Researcher: The target is a bacterial HigB family toxin from a type II toxin-antitoxin system: MRIISNRALVEFAQTHPQAQSVLQGWRQVIEKNSFANWAQLKKTFNSVDKVADLAVFDVGGNKYRIIAYIRFEKQILYIKAVLTHSEYDKGAWKS

The starting antibody Fv is: VH: EVKLVESGGGLVKPGGSLKLSCAASGFSVEKLDMSWIRQTPEKRLEWVATITGALTKTYYPDSVKGRFTISKDNARNTLYLQMSSLRSGDTALYYCTREDDYYGGPDVWGQGTTVTVSS VL: DVLMTQTPLSLPVSLGDQASISCRSSQSLVDVFGDQGLEWYLQKPGQSPKLLIYKGSDRASGVPDRFSGSGSGTDFTLKISRVEAEDLGVYYCFQGVQKPFTFGSGTKLEIK

Predicted starting complex, target first:
Amino acid sequence: MRIISNRALVEFAQTHPQAQSVLQGWRQVIEKNSFANWAQLKKTFNSVDKVADLAVFDVGGNKYRIIAYIRFEKQILYIKAVLTHSEYDKGAWKS
Amino acid sequence: EVKLVESGGGLVKPGGSLKLSCAASGFSVEKLDMSWIRQTPEKRLEWVATITGALTKTYYPDSVKGRFTISKDNARNTLYLQMSSLRSGDTALYYCTREDDYYGGPDVWGQGTTVTVSS
Amino acid sequence: DVLMTQTPLSLPVSLGDQASISCRSSQSLVDVFGDQGLEWYLQKPGQSPKLLIYKGSDRASGVPDRFSGSGSGTDFTLKISRVEAEDLGVYYCFQGVQKPFTFGSGTKLEIK
């Protein structure tokens, strides 16, 4: 599955060095696999939540969230936000 | 078909203002990083502004910061560049670009719109 | 700012020759994930630039295999194994690792 854009991950990792290995691991799993639908995605990412039309990934043992739009038919994942847990709880990503 | 069409270029005096538009089709400007890149008369390419798909952040080089504003209208699927305090050094062909998904470099370019700053 | 230095500025060739273009950056273009943040673009006469190479060495979709990118860190090379008439134009390197994003000055590939 193709990620748009890896720049969002790179920029978050630059300001949060402790997130580097976790974000790279998540990126590699997404990029090296195909996910035909939500059920297949959830088999690999057991804690992923669906919030309206968004996928919310819990990465790094609840430390970080990746918010994404997923076009399963195109195998494209659009990153909406990469957040710390506290930034996620504030809810600004919903707008 | 993915397409970008720029408009709004023209002749303007130093200190003047101009607003460029870029109509996008075949994809949503909301979800992708979009940029303005200009080509000088000397054929040099210069990055001018980026608006991200993620969190809708804006970025500028120091040469245009405070004078140029990138924005988008998701409902019209259109990117804008508001330019003010224009200088002769801003004379260029202005390209609207969609960023490459890997490093955010431009993978889709419009045909450009010409801005000429001359007294 | 990351300075991108291209050499040569003009490269006259005969059709069928190998061409080699250098790009050097003032700072490493390796990102936090270990990927090379160097891209190559071709601008043909009267056209907009077109992506050829990303990640320093990966060909974009539809780019012929006679184009190859190599190098790492600060030193990068674009090679064309057999120059064709459609390859003529100006080649630019680009870095998108650090803001401001910067281009090289360009290398004009032209017929002798």

Where do they meet?

Modeller: On a surface of helices and strands. The target's helices present R7, V10, E11 and R27, mainly to the light-chain loops and heavy-chain CDR-H3. Its strands present I4, Y69, Y78 and K80 to CDR-H1 and CDR-H2, with R2 near CDR-H3. Numbering is sequential along each chain, not by an antibody scheme. All structures here, and all verdicts on whether binding rises, falls or holds, are computed rather than measured. Each design is compared with the reference, the best so far.

Researcher: What do heavy-chain E99R and light-chain D31L and V32S do to the starting antibody?

Modeller: Predicted binding is greatly reduced, and the complex cannot be modelled reliably. In the reference, heavy-chain E99 forms a salt bridge with target R7, while light-chain D31 and V32 rest against target V10, with V32 also reaching Q20. Arginine would put like charges together at R7, and serine offers less hydrophobic surface. Either could matter, but their effects cannot be separated.

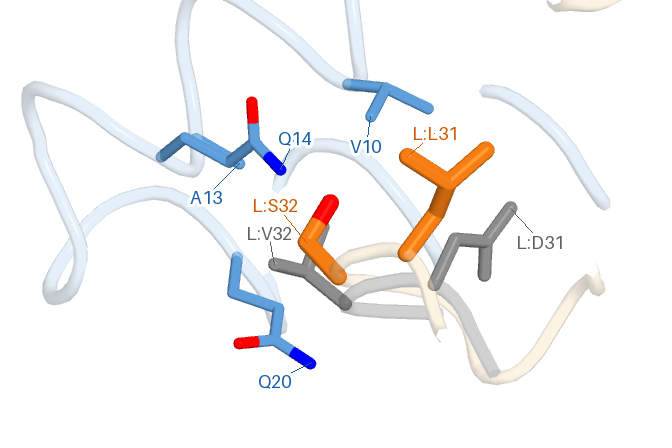
Light-chain V32S and D31L near target V10, A13, Q14 and Q20, with old side chains gray, new ones orange and target residues blue. Here and below, any dashes link polar atoms that lie close in one sampled model; some don't hold up in repeat predictions, and the text doesn't count them.

Researcher: And heavy-chain S28T with light-chain D35I and F101L?

Modeller: That design underperforms in silico. Heavy-chain position 28 has no stable contact either way. Light-chain D35 pairs with target R27, a salt bridge isoleucine cannot make, and leucine only grazes target R7 where F101 lies against it. Heavy-chain Y102 and light-chain F33 also lose their contacts with R27. A looser hold on both arginines is the likely cost.

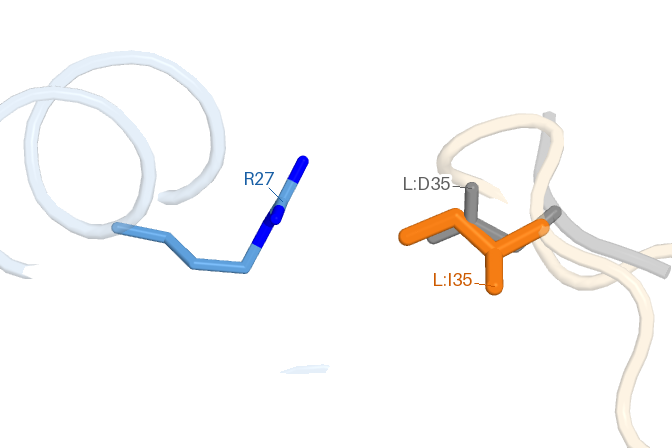
Light-chain D35I beside target R27.

Researcher: What about heavy-chain K31F alone?

Modeller: It is predicted to improve binding greatly, and becomes the reference. The lysine lies against target Y69 and Y78; phenylalanine keeps those contacts and adds target K80. A ring plausibly suits this aromatic patch better, and it removes a positive charge near K80, which now forms a salt bridge with heavy-chain E30. The gain comes even though heavy-chain L32 loses target Y78 and heavy-chain Y103 loses a backbone hydrogen bond to target R7.

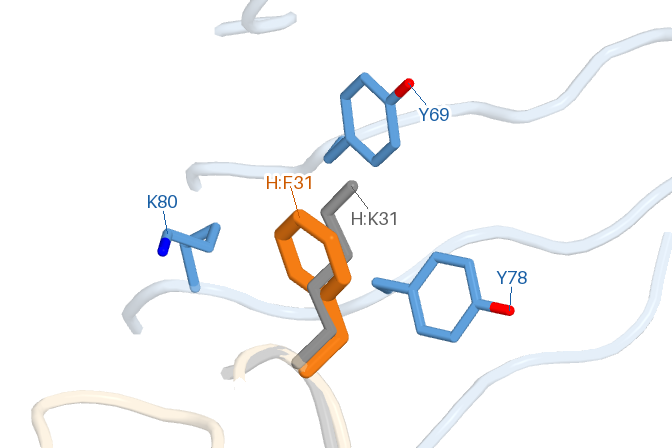
Heavy-chain K31F with target Y69, Y78 and K80.

Researcher: How do heavy-chain L32Y, Y102R and G105E fare?

Modeller: Predicted binding is improved, and all three carry forward. Leucine contacts target I4, whereas the larger tyrosine spans I4 and Y78, extending the aromatic contact. Positions 102 and 105 go from brushing target N6 and R7, respectively, to no persistent contact. Heavy-chain Y59 gains a hydrogen bond to target E11, while heavy-chain D101 loses its bridge to target R2 and sits near the like charge of target E31. Y32 is an appealing explanation, but it is not isolated.

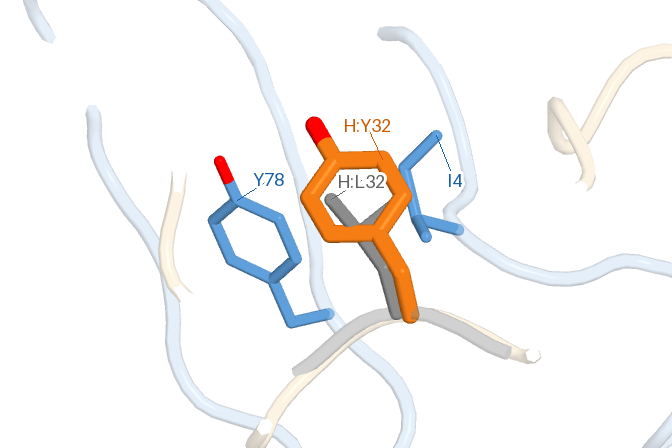
Heavy-chain L32Y with target I4 and Y78.

Researcher: What does light-chain G37V do?

Modeller: Predicted binding is essentially unchanged, so the reference stays. Neither glycine nor valine holds a contact with the target, which may be why the extra bulk is tolerated. Shifts elsewhere, including a hydrogen bond from heavy-chain Y103 to target R27, bring no clear benefit.

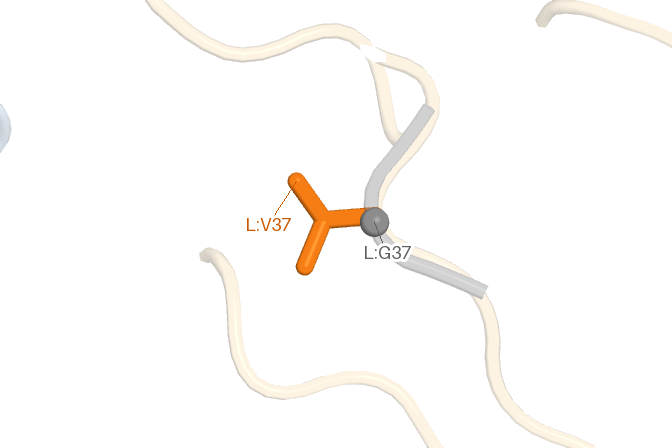
Light-chain G37V, with no target residue close enough to be drawn.

Researcher: And heavy-chain D33Q, D101M and R102E?

Modeller: They are predicted to impair binding severely. D33 forms a salt bridge with target R7, which neutral glutamine only grazes. Methionine removes the charge near target E31 but also D101's hydrogen bond to target N6, though E102 now touches N6. Heavy-chain Y103 gains contacts, yet light-chain F33 loses its backbone hydrogen bond to target Q24. Losing an acid beside R7 is a plausible contributor.

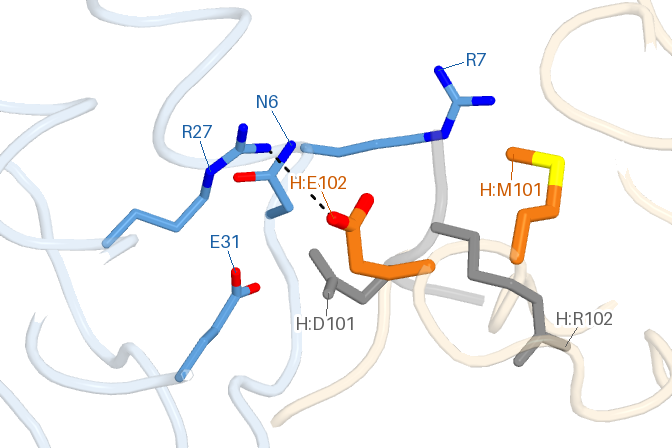
Heavy-chain D101M and R102E near target N6, R7, R27 and E31, with the old binder laid onto the new pose.

Researcher: What happens with heavy-chain F31I and G53P plus light-chain V97L?

Modeller: The design underperforms by a wide margin in silico, with no trustworthy placement on the target. Isoleucine removes the ring that meets target Y69, Y78 and K80. Heavy-chain G53 only skims target I79, but proline could distort that loop. Light-chain V97 has just a marginal contact with target Q14. These explanations remain conjecture.

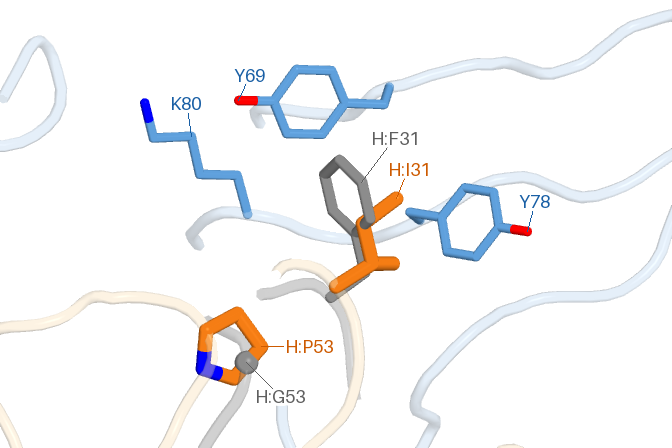
Heavy-chain F31I and G53P near target Y69, Y78 and K80.

Researcher: How about heavy-chain A54L and R102I with light-chain D35T?

Modeller: Predicted binding is sharply reduced. Alanine fits against target I79 and K80, while leucine meets Y78 and K80, suggesting that its bulk displaces the loop. I102 adds only glancing contacts, and threonine gives up the salt bridge to target R27. Heavy-chain E30, D33 and D100 also lose their bridges to target K80, R7 and R2, respectively, so the disruption is widespread.

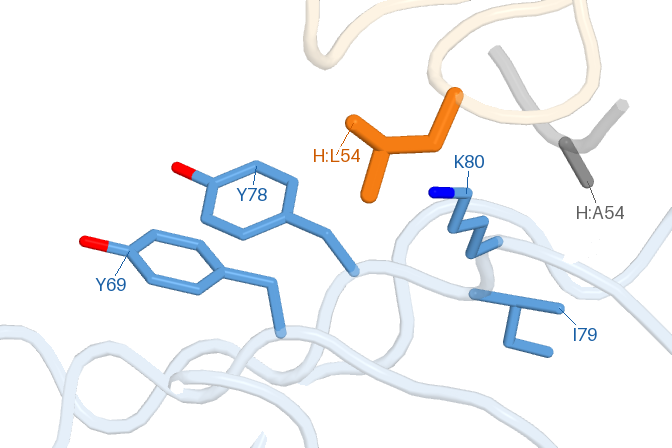
Heavy-chain A54L near target Y69, Y78, I79 and K80, with the old binder laid onto the new pose.

Researcher: And heavy-chain E99D, D100S and R102S?

Modeller: These leave predicted binding about level, and are not kept. The shorter acid at 99 still bridges to target R7. S100 loses the bridge to target R2, but heavy-chain D101 takes it over, and S102 makes only faint contacts where arginine has no stable one. Preserving both charge pairings may explain the tolerance.

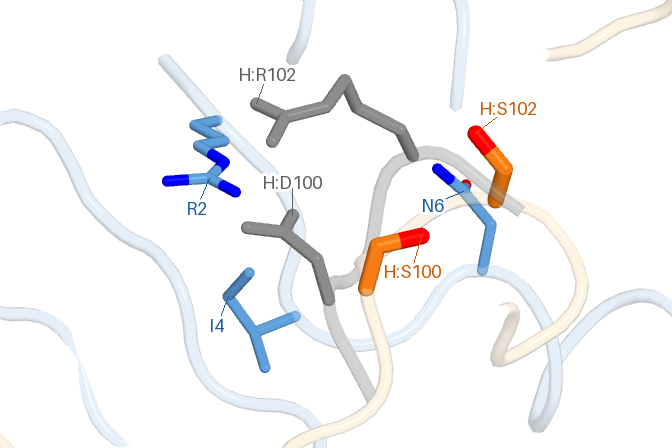
Heavy-chain D100S and R102S near target R2, I4 and N6.

Researcher: What of heavy-chain F31G with light-chain V32P and D35N?

Modeller: Together they are predicted to impair binding greatly. Glycine all but abandons the patch around target Y69 and Y78. Proline trades target V10 for A13 and Q20, keeping Q14. Asparagine resembles aspartate in shape but lacks its charge, and hardly meets target R27. New contacts elsewhere apparently cannot offset losing the ring and the salt bridge.

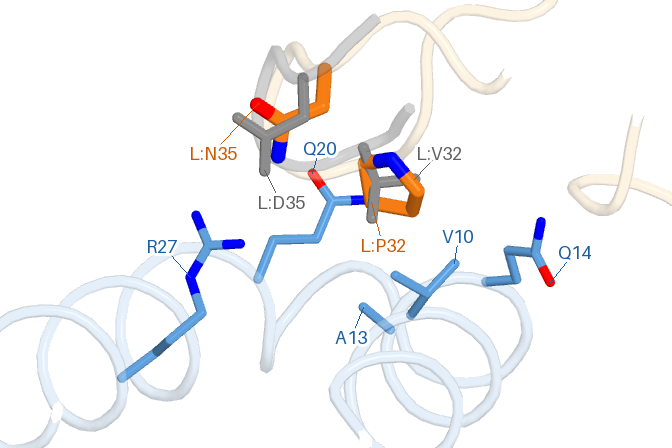
Light-chain V32P and D35N near target V10, A13, Q14, Q20 and R27.

Researcher: And heavy-chain F31V and D33Y with light-chain F101Y?

Modeller: In silico, this underperforms heavily. Valine keeps target Y69 and Y78 but misses K80. Heavy-chain Y33 contacts target R7, A8 and E11, hydrogen bonding to E11, at the price of the R7 salt bridge. Light-chain Y101 adds hydrogen bonds to R7 and E11. Meanwhile heavy-chain L55 loses its backbone hydrogen bond to K80, and heavy-chain A54 leaves target I79. The new polar contacts seem not to compensate.

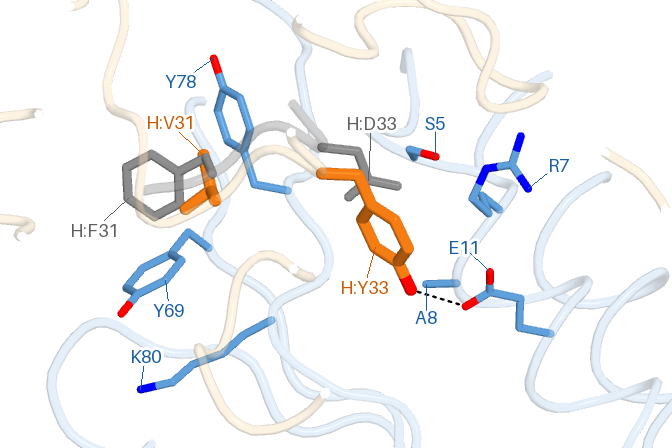
Heavy-chain F31V and D33Y near target R7, A8, E11, Y69, Y78 and K80.

Researcher: What about heavy-chain G104P with light-chain G37V and F101Y?

Modeller: This design outperforms the reference in silico and replaces it. Tyrosine's hydroxyl allows a hydrogen bond to target R7, where phenylalanine offers only its ring. P104 gives up glycine's slight touch on R7 but might stiffen CDR-H3. V37 stays out of contact and was neutral alone. Heavy-chain D33 gains a hydrogen bond to target S5, and heavy-chain R102 reaches target N6, albeit near the like charge of R27. Heavy-chain E30 and F31 lose target K80. The credit belongs to the combination.

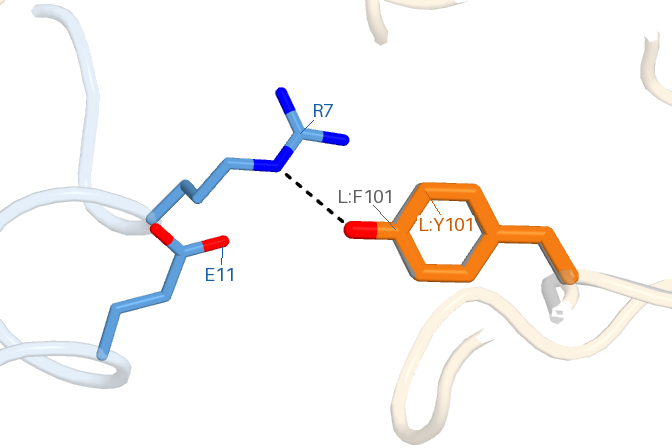
Light-chain F101Y with target R7 and E11.

Researcher: How do heavy-chain A54E, L55T and E99S compare?

Modeller: Predicted binding is much reduced. E54 touches target K80 without forming a salt bridge, and loses I79. T55 keeps neither leucine's contact with target A81 nor its backbone hydrogen bond to K80. S99 drops the bridge to target R7, and heavy-chain Y59 leaves target E11. Both the strand contact and the charge pairing appear to suffer.

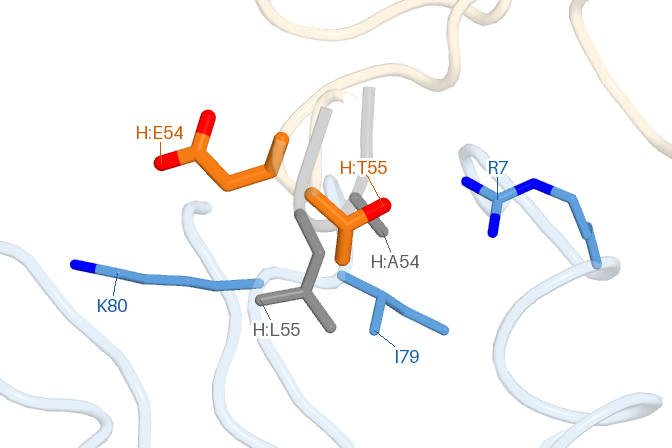
Heavy-chain A54E and L55T near target R7, I79 and K80, with the old binder laid onto the new pose.

Researcher: And heavy-chain G53I, E99Y and E105M?

Modeller: They are predicted to impair binding severely, leaving the docking uncertain. In the reference, E99 bridges to target R7 and E105 to target R2, and both replacements are uncharged. Isoleucine may also crowd the space near target I79, though there is no dependable structure to confirm that.

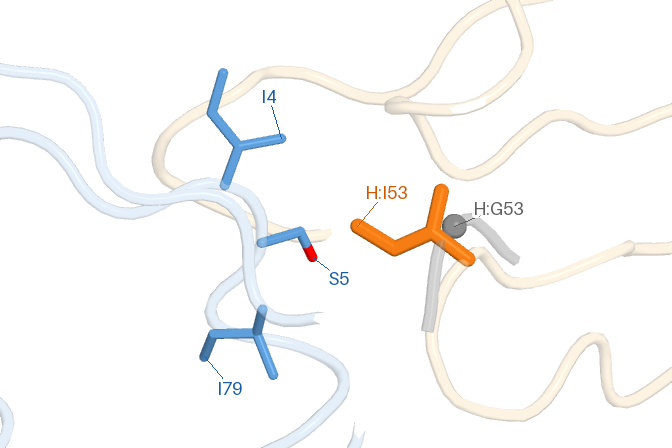
Heavy-chain G53I near target I4, S5 and I79.

Researcher: What does heavy-chain D101W do?

Modeller: Predicted binding is about the same, and the reference stands. Aspartate has no lasting contact here, while tryptophan lies against target N6. A large ring beside this small polar residue apparently adds little.

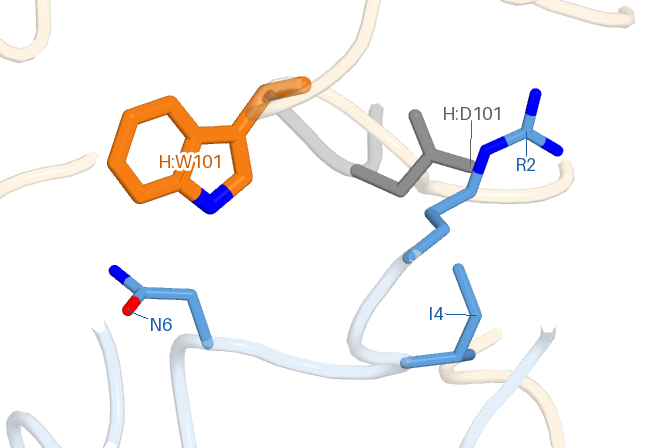
Heavy-chain D101W near target R2, I4 and N6.

Researcher: Which design is best overall?

Modeller: The one with heavy-chain K31F, L32Y, Y102R, G104P and G105E and light-chain G37V and F101Y. It far outperforms the start in silico, with a confidently modelled interface. Its sequence is: VH: EVKLVESGGGLVKPGGSLKLSCAASGFSVEFYDMSWIRQTPEKRLEWVATITGALTKTYYPDSVKGRFTISKDNARNTLYLQMSSLRSGDTALYYCTREDDRYPEPDVWGQGTTVTVSS VL: DVLMTQTPLSLPVSLGDQASISCRSSQSLVDVFGDQVLEWYLQKPGQSPKLLIYKGSDRASGVPDRFSGSGSGTDFTLKISRVEAEDLGVYYCFQGVQKPYTFGSGTKLEIK

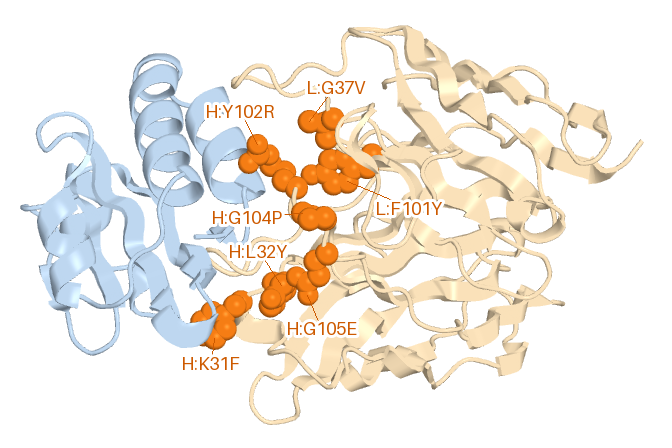
The whole final complex, with the target pale blue, the binder pale orange and side chains that differ from the start as orange spheres.

Researcher: So what does this target want from a binder?

Modeller: The predictions favor an aromatic ring at heavy-chain 31 against target Y69 and Y78, the clearest single gain, with heavy-chain Y32 alongside. Around target R7 they favor acids at heavy-chain 33 and 99, where aspartate also serves, and a tyrosine at light-chain 101. Light-chain D35 pairs with target R27, and an acid in CDR-H3 with target R2. Light-chain V32 and F33 provide hydrophobic contact with the helices, although F33 is never varied. Small residues at heavy-chain 53 and 54 seem to suit the strand, where heavy-chain L55 bonds to the backbone of target K80.

They disfavor removing the ring at heavy-chain 31, neutralizing or reversing the acids facing R7 and R27, and crowding CDR-H2. Those cautions come from combined substitutions, so they are less certain for any one position.